# Substitutions in a nanobody designed against a PTS galactitol transporter subunit

The starting design is a 126-residue nanobody (VHH), modelled against a largely helical face of PTS galactitol transporter subunit IIB from a Candidatus Bathyarchaeota archaeon. The target sequence may cover just one domain of that protein.

Target: MRKNILVACGTAIATATIVAGKLKEFLKNHNIDANVIQCRFTEIDYYVKTLGRVDLIVTTAGFPERRDIPIVNGVPFISGIGREALEKKILEILKSH

Starting design: QVQLVESGGGLVQAGDSLRLSCAASGRTFNKLFDGWFRQALGKEREFVAVILKSDGSTYYTDSVKGRFTISRDNAKNTVYLQMNSLKPEDTAVYYCARLTIGVDEDGYYYFEYTYWGQGTQVTVSS

The two are predicted to dock like this:
């Protein structure tokens, strides 16, 4: 029942930290029990292998080349623009698993 | 074009406080945050603190939580870093940064661009 979510970026920078923080608040407000793990795109395969299952990838820039795990763009958590639509999509993805 | 100018660095002893300032000039479109990064000798530049444009939320790297506070004065277009309880491991060049983001015409692709200041040295002796 506990979800595994990666917040992934191509840089070592604060955008992933910000998105992870906003995502955690959102998940808590919706009573969704999840691990939120920050990583770089190059670390995604490591976490998929180590965790056994990743339910969602939230990217901050670009998209990793994969289709086995749902991916959404997390920038609306930073900008505030389109945040409601992003949140609805995340709920749909997490409820379908 | 935006210019960022840091000030307030210096040599202090462990336990002391310093306040860094970053004065911005010029106009920035699509700003996401202002922040502070630092680079110690022989290390990569690392994130220290950011403050979001959208809601003023602040985020810190773990090693500075509870000791450092980022703030901004929008009227002066200035961002501050209050550094308390300084440790020798805080020794670094501190850079002010402003992150912007652009989108293509379809609003689909995002790219980041960071404006950097020149840096100000902070040295904390034991």
């Amino acid at each position: 029942m506990r979800k595994n979510i990666l917040v992934a970026c191509g840089t070592a920078i604060a955008t992933a930290t910000i998105v992870a923080g906003k995502l955690k608040e959102f998940l808590k407000n919706h009573n969704i029990d999840a691990n939120v793990i920050q990583c770089r795109f190059t670390e995604i395969d490591y976490y998929v292998k180590t965790l056994g299952r990743v339910d969602l990838i939230v990217t901050t820039a670009g998209f990793p080349e994969r289709r086995d795990i749902p991916i959404v763009n997390g920038v609306p958590f930073i900008s505030g623009i389109g945040r409601e639509a992003l949140e609805k999509k995340i709920l749909e993805i997490l409820k379908s698993h | 074009q935006v210019q960022l100018v840091e000030s307030g660095g210096g040599l202090v002893q462990a336990g002391d406080s310093l306040r860094l300032s970053c004065a911005a000039s010029g106009r920035t479109f699509n700003k996401l945050f202002d922040g502070w990064f630092r680079q110690a000798l022989g290390k990569e530049r690392e994130f220290v603190a950011v403050i979001l444009k959208s809601d003023g939320s602040t985020y810190y790297t773990d090693s500075v939580k509870g000791r450092f506070t980022i703030s901004r004065d929008n009227a002066k277009n200035t961002v501050y870093l209050q550094m308390n309880s300084l440790k020798p491991e805080d020794t670094a060049v501190y850079y002010c940064a402003r992150l912007t983001i652009g989108v293509d015409e379809d609003g689909y692709y995002y790219f980041e661009y960071t404006y950097w200041g020149q840096g100000t040295q902070v040295t904390v002796s034991s």

Numbering runs sequentially along each chain and follows no antibody scheme. All structures and binding changes here are computed, not measured.

The binder's F33 (CDR1) and V50, L52 and Y59 (CDR2) gather around target I18, while framework F47 covers target A14 and T17. Binder D55 forms a salt bridge with target K22, and S57 hydrogen-bonds to the same lysine. Binder L32 lies against target I78 and S79, and S54 bonds to the I78 backbone. From CDR3, I101 and Y110 meet target V75, Y110 also touches N73, and E112 hydrogen-bonds to target T15.

Each trial alters the binder and is compared with the incumbent, the best design up to that point.

## Trial 1: Y108->E and Y109->P

Problem: Is a gain, a loss or no change predicted from Y108->E with Y109->P?

Solution: A predicted gain, and the variant becomes the incumbent. Neither CDR3 tyrosine has a steady contact. E108 now hydrogen-bonds to target N73, while P109 bonds to N73 through its backbone and rests against target V75 and P76. Binder Y110 leaves N73 and V75, and F111 gains target A61. Proline may hold the loop in a useful shape, but the two substitutions share the credit.

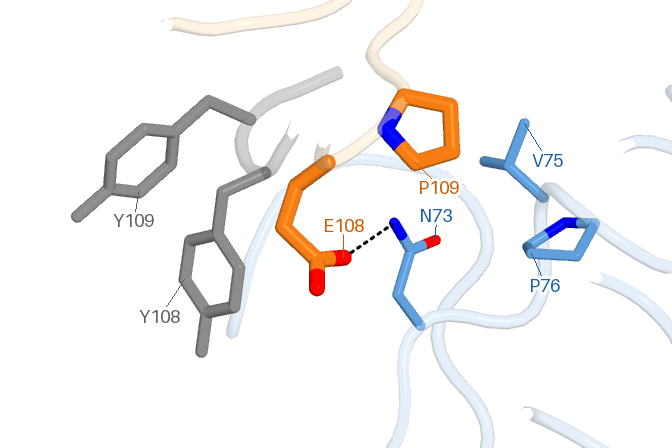
Y108->E and Y109->P near target N73, V75 and P76, with the old binder laid onto the new pose, old side chains gray, new ones orange and target residues blue. Throughout, dashed lines are the polar contacts of just the one model drawn; only those that persist from model to model count as bonds in the text.

## Trial 2: F111->A

Problem: True or false: F111->A changes predicted binding very little.

Solution: True, and the incumbent stays. F111 in CDR3 reaches target I13, T15, T60, A61, V75 and I78. Alanine gives up that packing but makes a backbone-to-backbone hydrogen bond with T60. Either the new bond compensates, or the ring contributes less than its reach suggests.

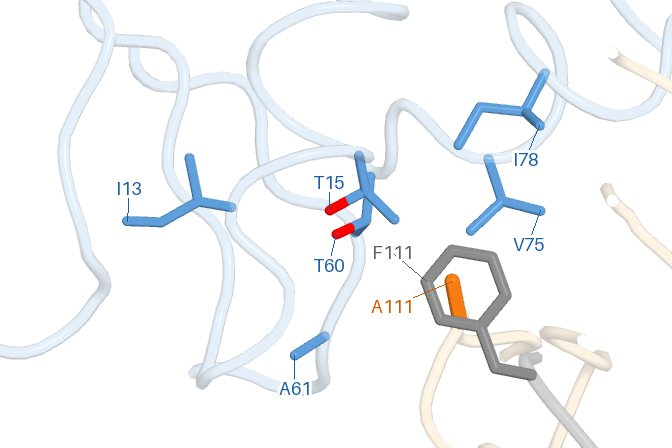
F111->A among target I13, T15, T60, A61, V75 and I78.

## Trial 3: F111->D

Problem: Does F111->D reduce the binder's predicted affinity?

Solution: Yes, predicted affinity seems to decrease, so the incumbent stays. Aspartate only grazes target A61, and the pose shifts. Despite a few new contacts, the hydrogen bonds from binder S57 to target K22 and binder E108 to target N73 disappear. Since alanine is tolerated, the likely trouble is a charge in largely nonpolar surroundings.

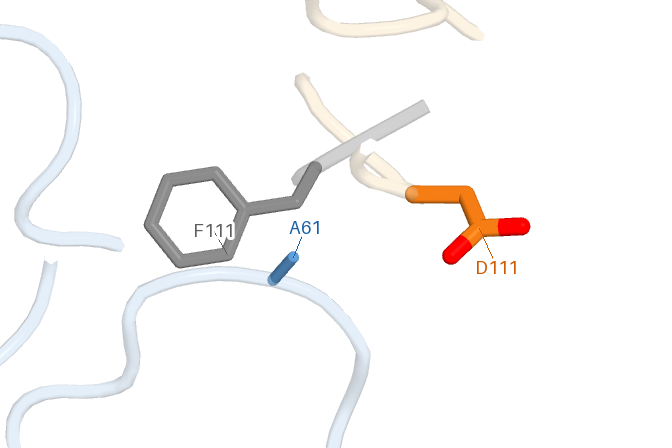
F111->D near target A61, with the old binder laid onto the new pose.

## Trial 4: Y110->Q and F111->V

Problem: Do Y110->Q and F111->V bring a predicted gain, a loss or no change?

Solution: A predicted gain, and both are carried forward. Y110 has no lasting contact in the incumbent, and Q110 just brushes target V75. V111 keeps target T15 and V75 from the phenylalanine's wider set, while binder E108 loses its bond to target N73. Smaller side chains may let CDR3 settle more comfortably, though the contacts offer no clear explanation.

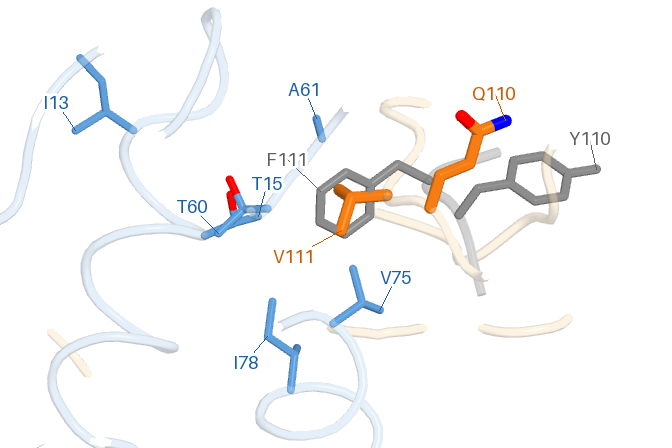
Y110->Q and F111->V with target I13, T15, T60, A61, V75 and I78.

## Trial 5: E108->Y and V111->F

Problem: True or false: relative to the incumbent, E108->Y with V111->F hardly alters predicted binding.

Solution: False; predicted binding deteriorates sharply, and both reversions are dropped. E108 lies against target F63, whereas tyrosine finds no steady partner. F111 only skims target A61 and G62, giving up valine's hold on T15 and V75. Binder P109 and S57 also lose their hydrogen bonds. The loop may no longer accommodate one or both rings.

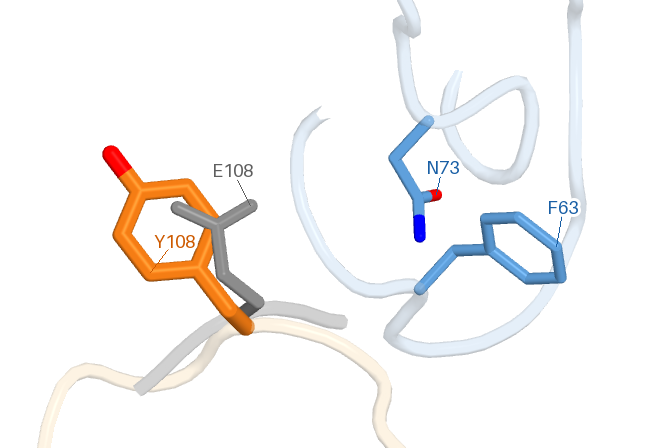
E108->Y near target F63 and N73.

## Trial 6: I101->L

Problem: Does I101->L lower the predicted affinity for the target?

Solution: No, predicted affinity seems to increase, and L101 joins the incumbent. Isoleucine sits against target V75, while leucine touches V75 and I81 only lightly. Elsewhere, binder F33 gains target I78, and E108 meets target G62 and recovers its bond to N73. The benefit is probably indirect: moving the side-chain branch away from the backbone may help CDR3 seat itself.

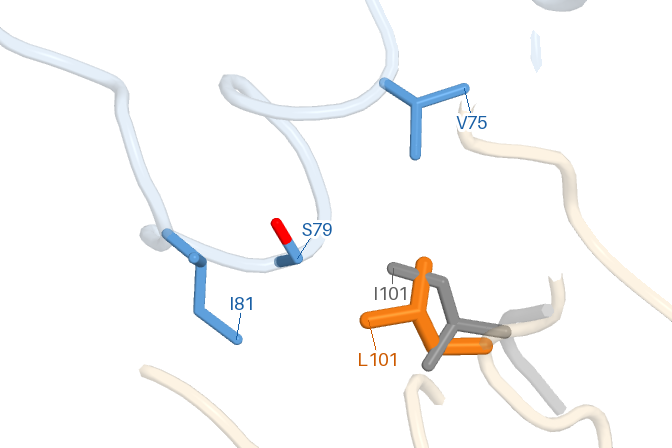
I101->L beside target V75, S79 and I81.

## Trial 7: L52->I and Y113->Q

Problem: Gain, loss or no change in predicted binding from L52->I with Y113->Q?

Solution: A predicted loss, so neither is kept. I52 in CDR2 retains target I18 and adds I78, but Q113 in CDR3 loses the tyrosine's contact with target A12. Binder F33 also leaves target I78, and F47 leaves target I13. The altered branching may disturb neighbouring packing, although either substitution could be responsible.

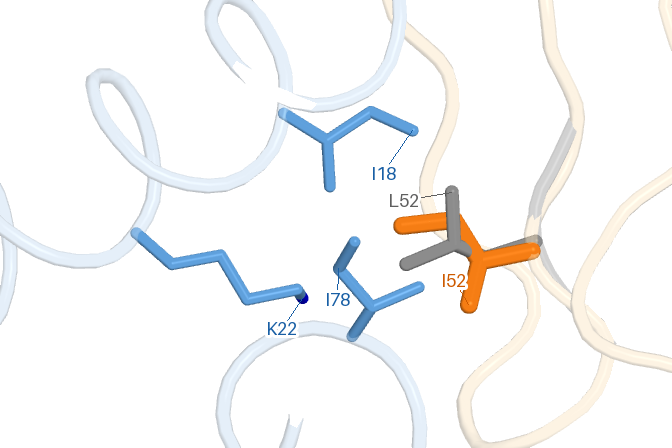
L52->I near target I18, K22 and I78.

## Trial 8: S57->R and P109->Y

Problem: True or false: S57->R with P109->Y leaves predicted binding much as it is.

Solution: False; predicted binding deteriorates greatly, and the incumbent stands. In the incumbent, S57 bonds to target K22 and P109 holds target N73 and V75. The variant cannot be placed reliably, so its contacts are unknown. Arginine may repel the lysine, and losing proline may loosen CDR3.

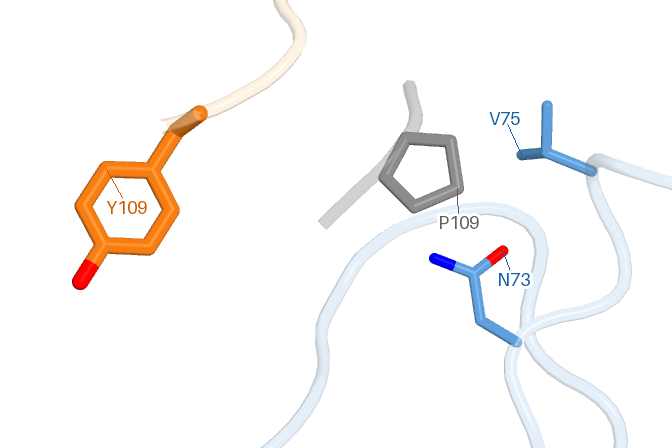
P109->Y near target N73 and V75, with the variant laid onto the earlier design's pose.

## Trial 9: D55->E and P109->Y

Problem: Do D55->E and P109->Y reduce predicted affinity?

Solution: Yes, predicted affinity seems to fall steeply, and both are discarded. E55 preserves the salt bridge with target K22. Y109 lies against target G62, abandoning proline's backbone bond to N73 and its packing with N73 and V75, and the pose shifts. P109->Y is shared with trial 8, making it the likelier cause, though it is not tested alone.

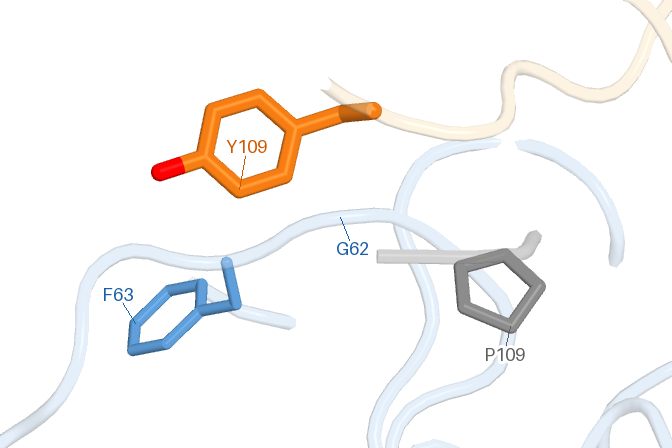
P109->Y near target G62 and F63, with the old binder laid onto the new pose.

## Trial 10: F33->R and Y113->N

Problem: Is the prediction for F33->R with Y113->N a gain, a loss or no change?

Solution: A large predicted loss, leaving the incumbent in place. F33 ordinarily rests on target I18 and I78, and Y113 on target A12. No dependable arrangement emerges for the variant. A charged arginine between two isoleucines is a plausible cause, but N113 may contribute.

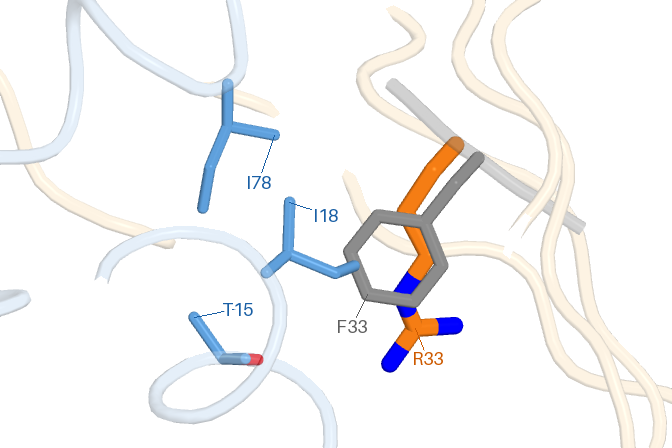
F33->R with target T15, I18 and I78.

## Trial 11: L101->P and Y113->F

Problem: True or false: L101->P with Y113->F makes little difference to predicted binding.

Solution: False; predicted binding deteriorates markedly, and neither is retained. P101 loses leucine's light touch on target V75 and I81, and F113 loses target A12. The F33 and E108 contacts gained in trial 6 vanish too. Proline may bend CDR3 unfavorably here, though its effect cannot be separated from the loss of the tyrosine hydroxyl.

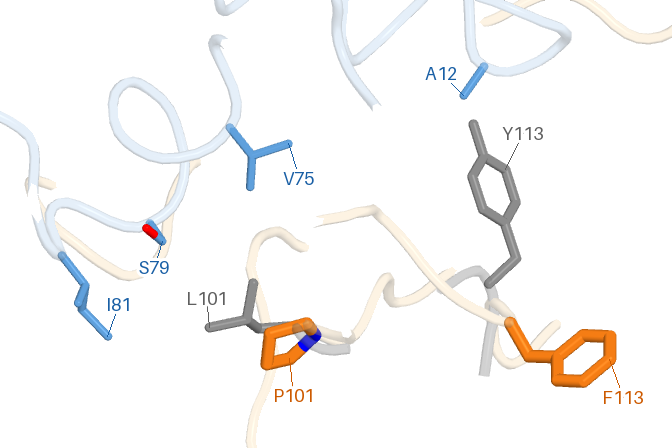
L101->P and Y113->F with target A12, V75, S79 and I81.

## Trial 12: F33->Y

Problem: Does F33->Y weaken the binder's predicted affinity?

Solution: No, predicted affinity seems to rise, and this is the new incumbent. Phenylalanine contacts target I18 and I78. Tyrosine keeps I18, lies against target T15, and hydrogen-bonds to both its backbone and its side chain. Binder L52 takes over I78, while V111 leaves T15 and Y113 leaves target A12. The hydroxyl appears to add a polar anchor while preserving aromatic packing.

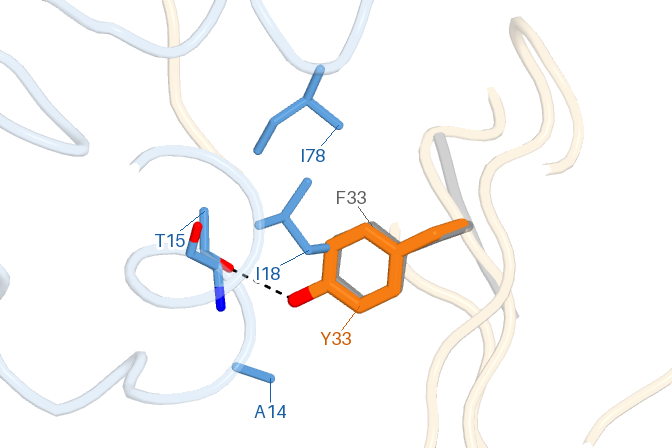
F33->Y with target A14, T15, I18 and I78.

## Trial 13: S57->E and G102->L

Problem: Should we expect a gain, a loss or no change from S57->E with G102->L?

Solution: A large predicted loss, so the incumbent remains. E57 replaces serine's hydrogen bond to target K22 with a salt bridge, but binder D55 loses its own. Position 102 in CDR3 has no steady contact as either glycine or leucine, yet binder E108 leaves target G62. The acids may compete for one lysine, and the loop may need glycine's flexibility.

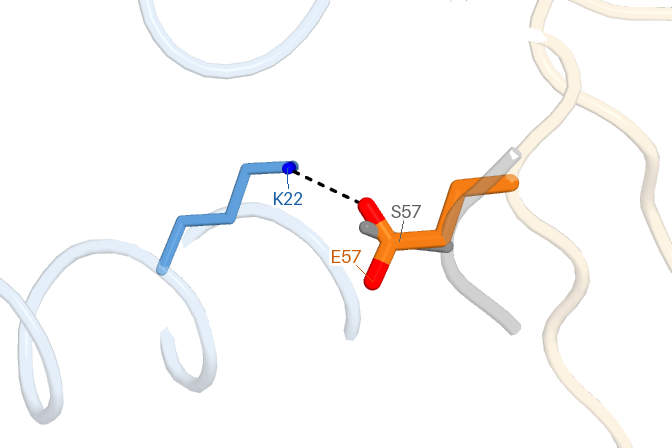
S57->E beside target K22.

## Trial 14: D104->L

Problem: True or false: D104->L has very little effect on predicted binding.

Solution: False; predicted binding deteriorates substantially, and D104 stays. This CDR3 aspartate only grazes target G62, and leucine makes no lasting contact. Binder E108 nevertheless loses target G62 and N73, and Y59 loses target G21. Aspartate may support the loop's shape, which would let it matter despite so little direct contact.

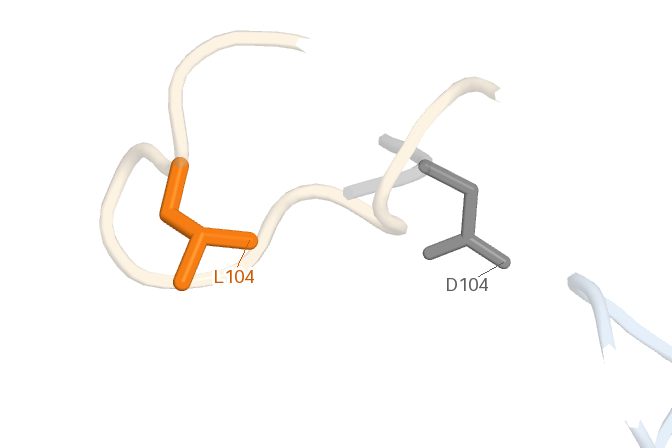
D104->L, with the old binder laid onto the new pose and no target residue close enough to draw.

## Trial 15: Y33->N and S57->Y

Problem: Do Y33->N and S57->Y decrease predicted affinity?

Solution: Yes, predicted affinity seems to drop heavily, and both are set aside. They replace the residues bonding to target T15 and K22, and the variant's placement is too uncertain to give contacts. Asparagine is probably too short to do the work of Y33, while a ring at 57 may crowd the lysine.

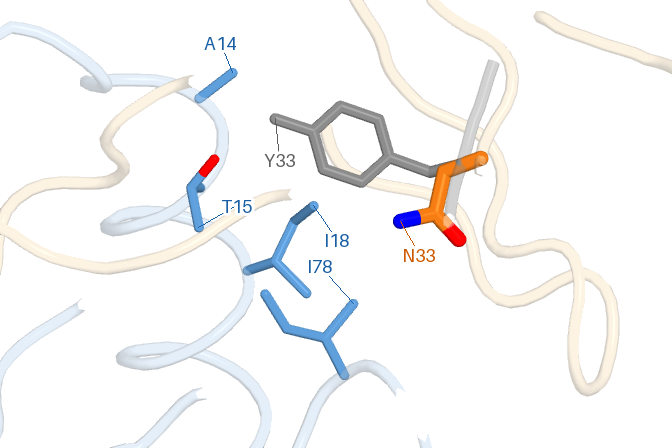
Y33->N near target A14, T15, I18 and I78, with the variant laid onto the earlier design's pose.

## Trial 16: Y33->T

Problem: Gain, loss or no change in modelled binding from Y33->T?

Solution: A predicted loss, and Y33 stays. Threonine makes only glancing contact with target I18 and neither of the hydrogen bonds to T15. A hydroxyl alone is apparently insufficient: the ring seems necessary both to carry it to T15 and to cover I18.

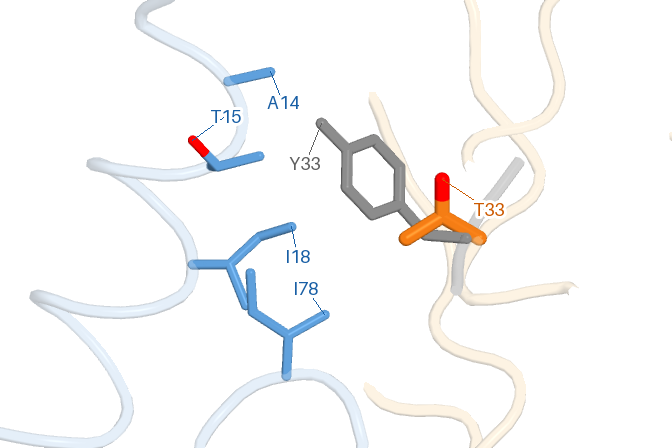
Y33->T with target A14, T15, I18 and I78.

## Trial 17: Q110->Y

Problem: True or false: compared with the incumbent, Q110->Y barely changes predicted binding.

Solution: False; predicted binding deteriorates, so Q110 is kept. Both side chains rest against target A61, and binder P109 even gains target P76, so the contacts do not explain the decline. This isolated reversion does suggest that glutamine contributes to the gain in trial 4.

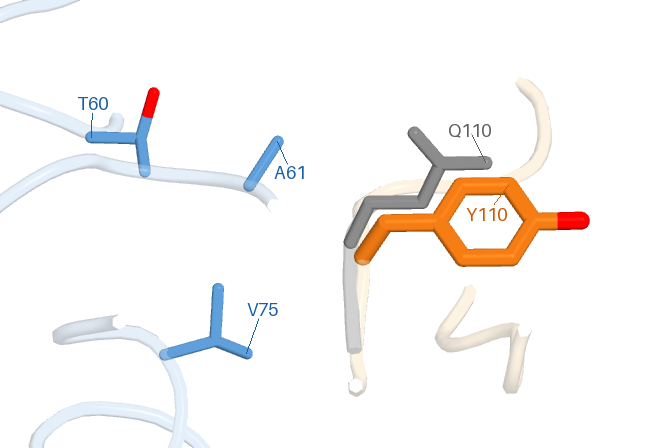
Q110->Y near target T60, A61 and V75.

## Trial 18: L32->S and S54->N

Problem: Does L32->S with S54->N reduce the predicted affinity?

Solution: Yes, predicted affinity seems to decrease sharply, and the incumbent holds. N54 keeps the bond to the backbone of target I78, but S32 loses leucine's packing against I78 and S79. Binder Y33 and L101 now meet I78, and Y33 loses its bond to the target T15 backbone. Removing the nonpolar cover at 32 is the likelier cause, though it is not isolated.

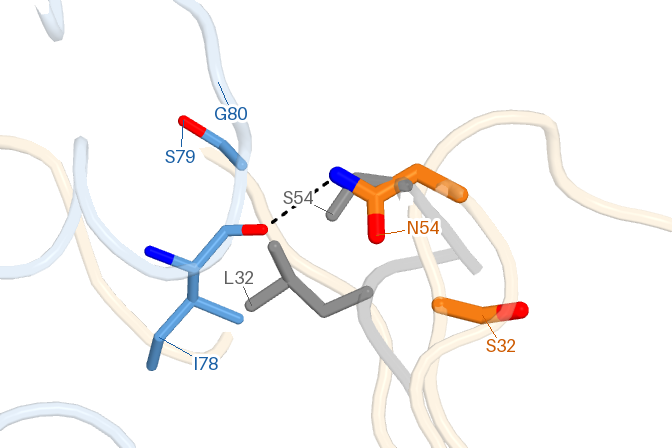
L32->S and S54->N beside target I78, S79 and G80.

## Trial 19: S57->E

Problem: Is a gain, a loss or no change predicted from S57->E alone?

Solution: A predicted loss, and S57 stays. Glutamate turns the hydrogen bond with target K22 into a salt bridge but also approaches the like-charged target E25, and binder Y59 loses target G21. Repulsion may outweigh the attraction. The decline is milder than in trial 13, suggesting that G102->L adds a cost of its own there.

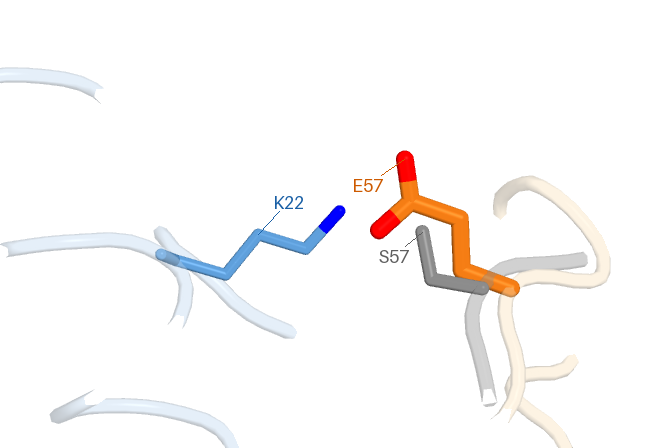
S57->E next to target K22.

## The final design

The best design overall comes from trial 12 and is predicted to bind far better than the start, with a confidently modelled interface. It carries F33->Y, I101->L, Y108->E, Y109->P, Y110->Q and F111->V.

Final design: QVQLVESGGGLVQAGDSLRLSCAASGRTFNKLYDGWFRQALGKEREFVAVILKSDGSTYYTDSVKGRFTISRDNAKNTVYLQMNSLKPEDTAVYYCARLTLGVDEDGEPQVEYTYWGQGTQVTVSS

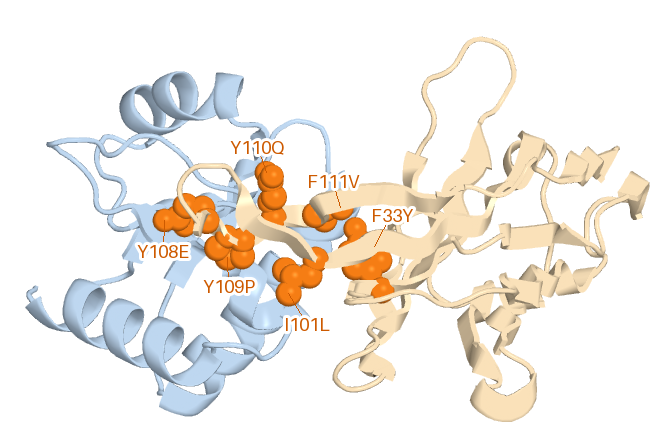
The whole final complex, with the target pale blue, the binder pale orange and side chains that differ from the start as orange spheres.

## What this target wants from a binder

The predictions favor nonpolar cover over the target's helices, secured by well-placed hydrogen bonds. Binder Y33, V50, L52 and Y59 surround target I18, L32 and L52 cover target I78, and F37 and F47 meet target A14. At 33, tyrosine does best of the residues tried, combining a ring with a hydroxyl that reaches target T15. Binder S54 adds a bond to the I78 backbone.

At target K22, the favored arrangement is one acid, D55, beside a small neutral partner, S57. In CDR3, it is E108 and P109 against target N73, with the proline also covering V75, followed by glutamine at 110 and a compact, uncharged residue such as valine at 111. L101, D104 and probably G102 appear to help through loop shape.

The predictions argue against aspartate at 111, glutamate at 57 near target E25, a short polar residue at 33, leucine at 104 and tyrosine at 110. On the less certain evidence of paired substitutions, they also discourage replacing P109 or L32, putting arginine at 33 or proline at 101, and restoring rings at both 108 and 111.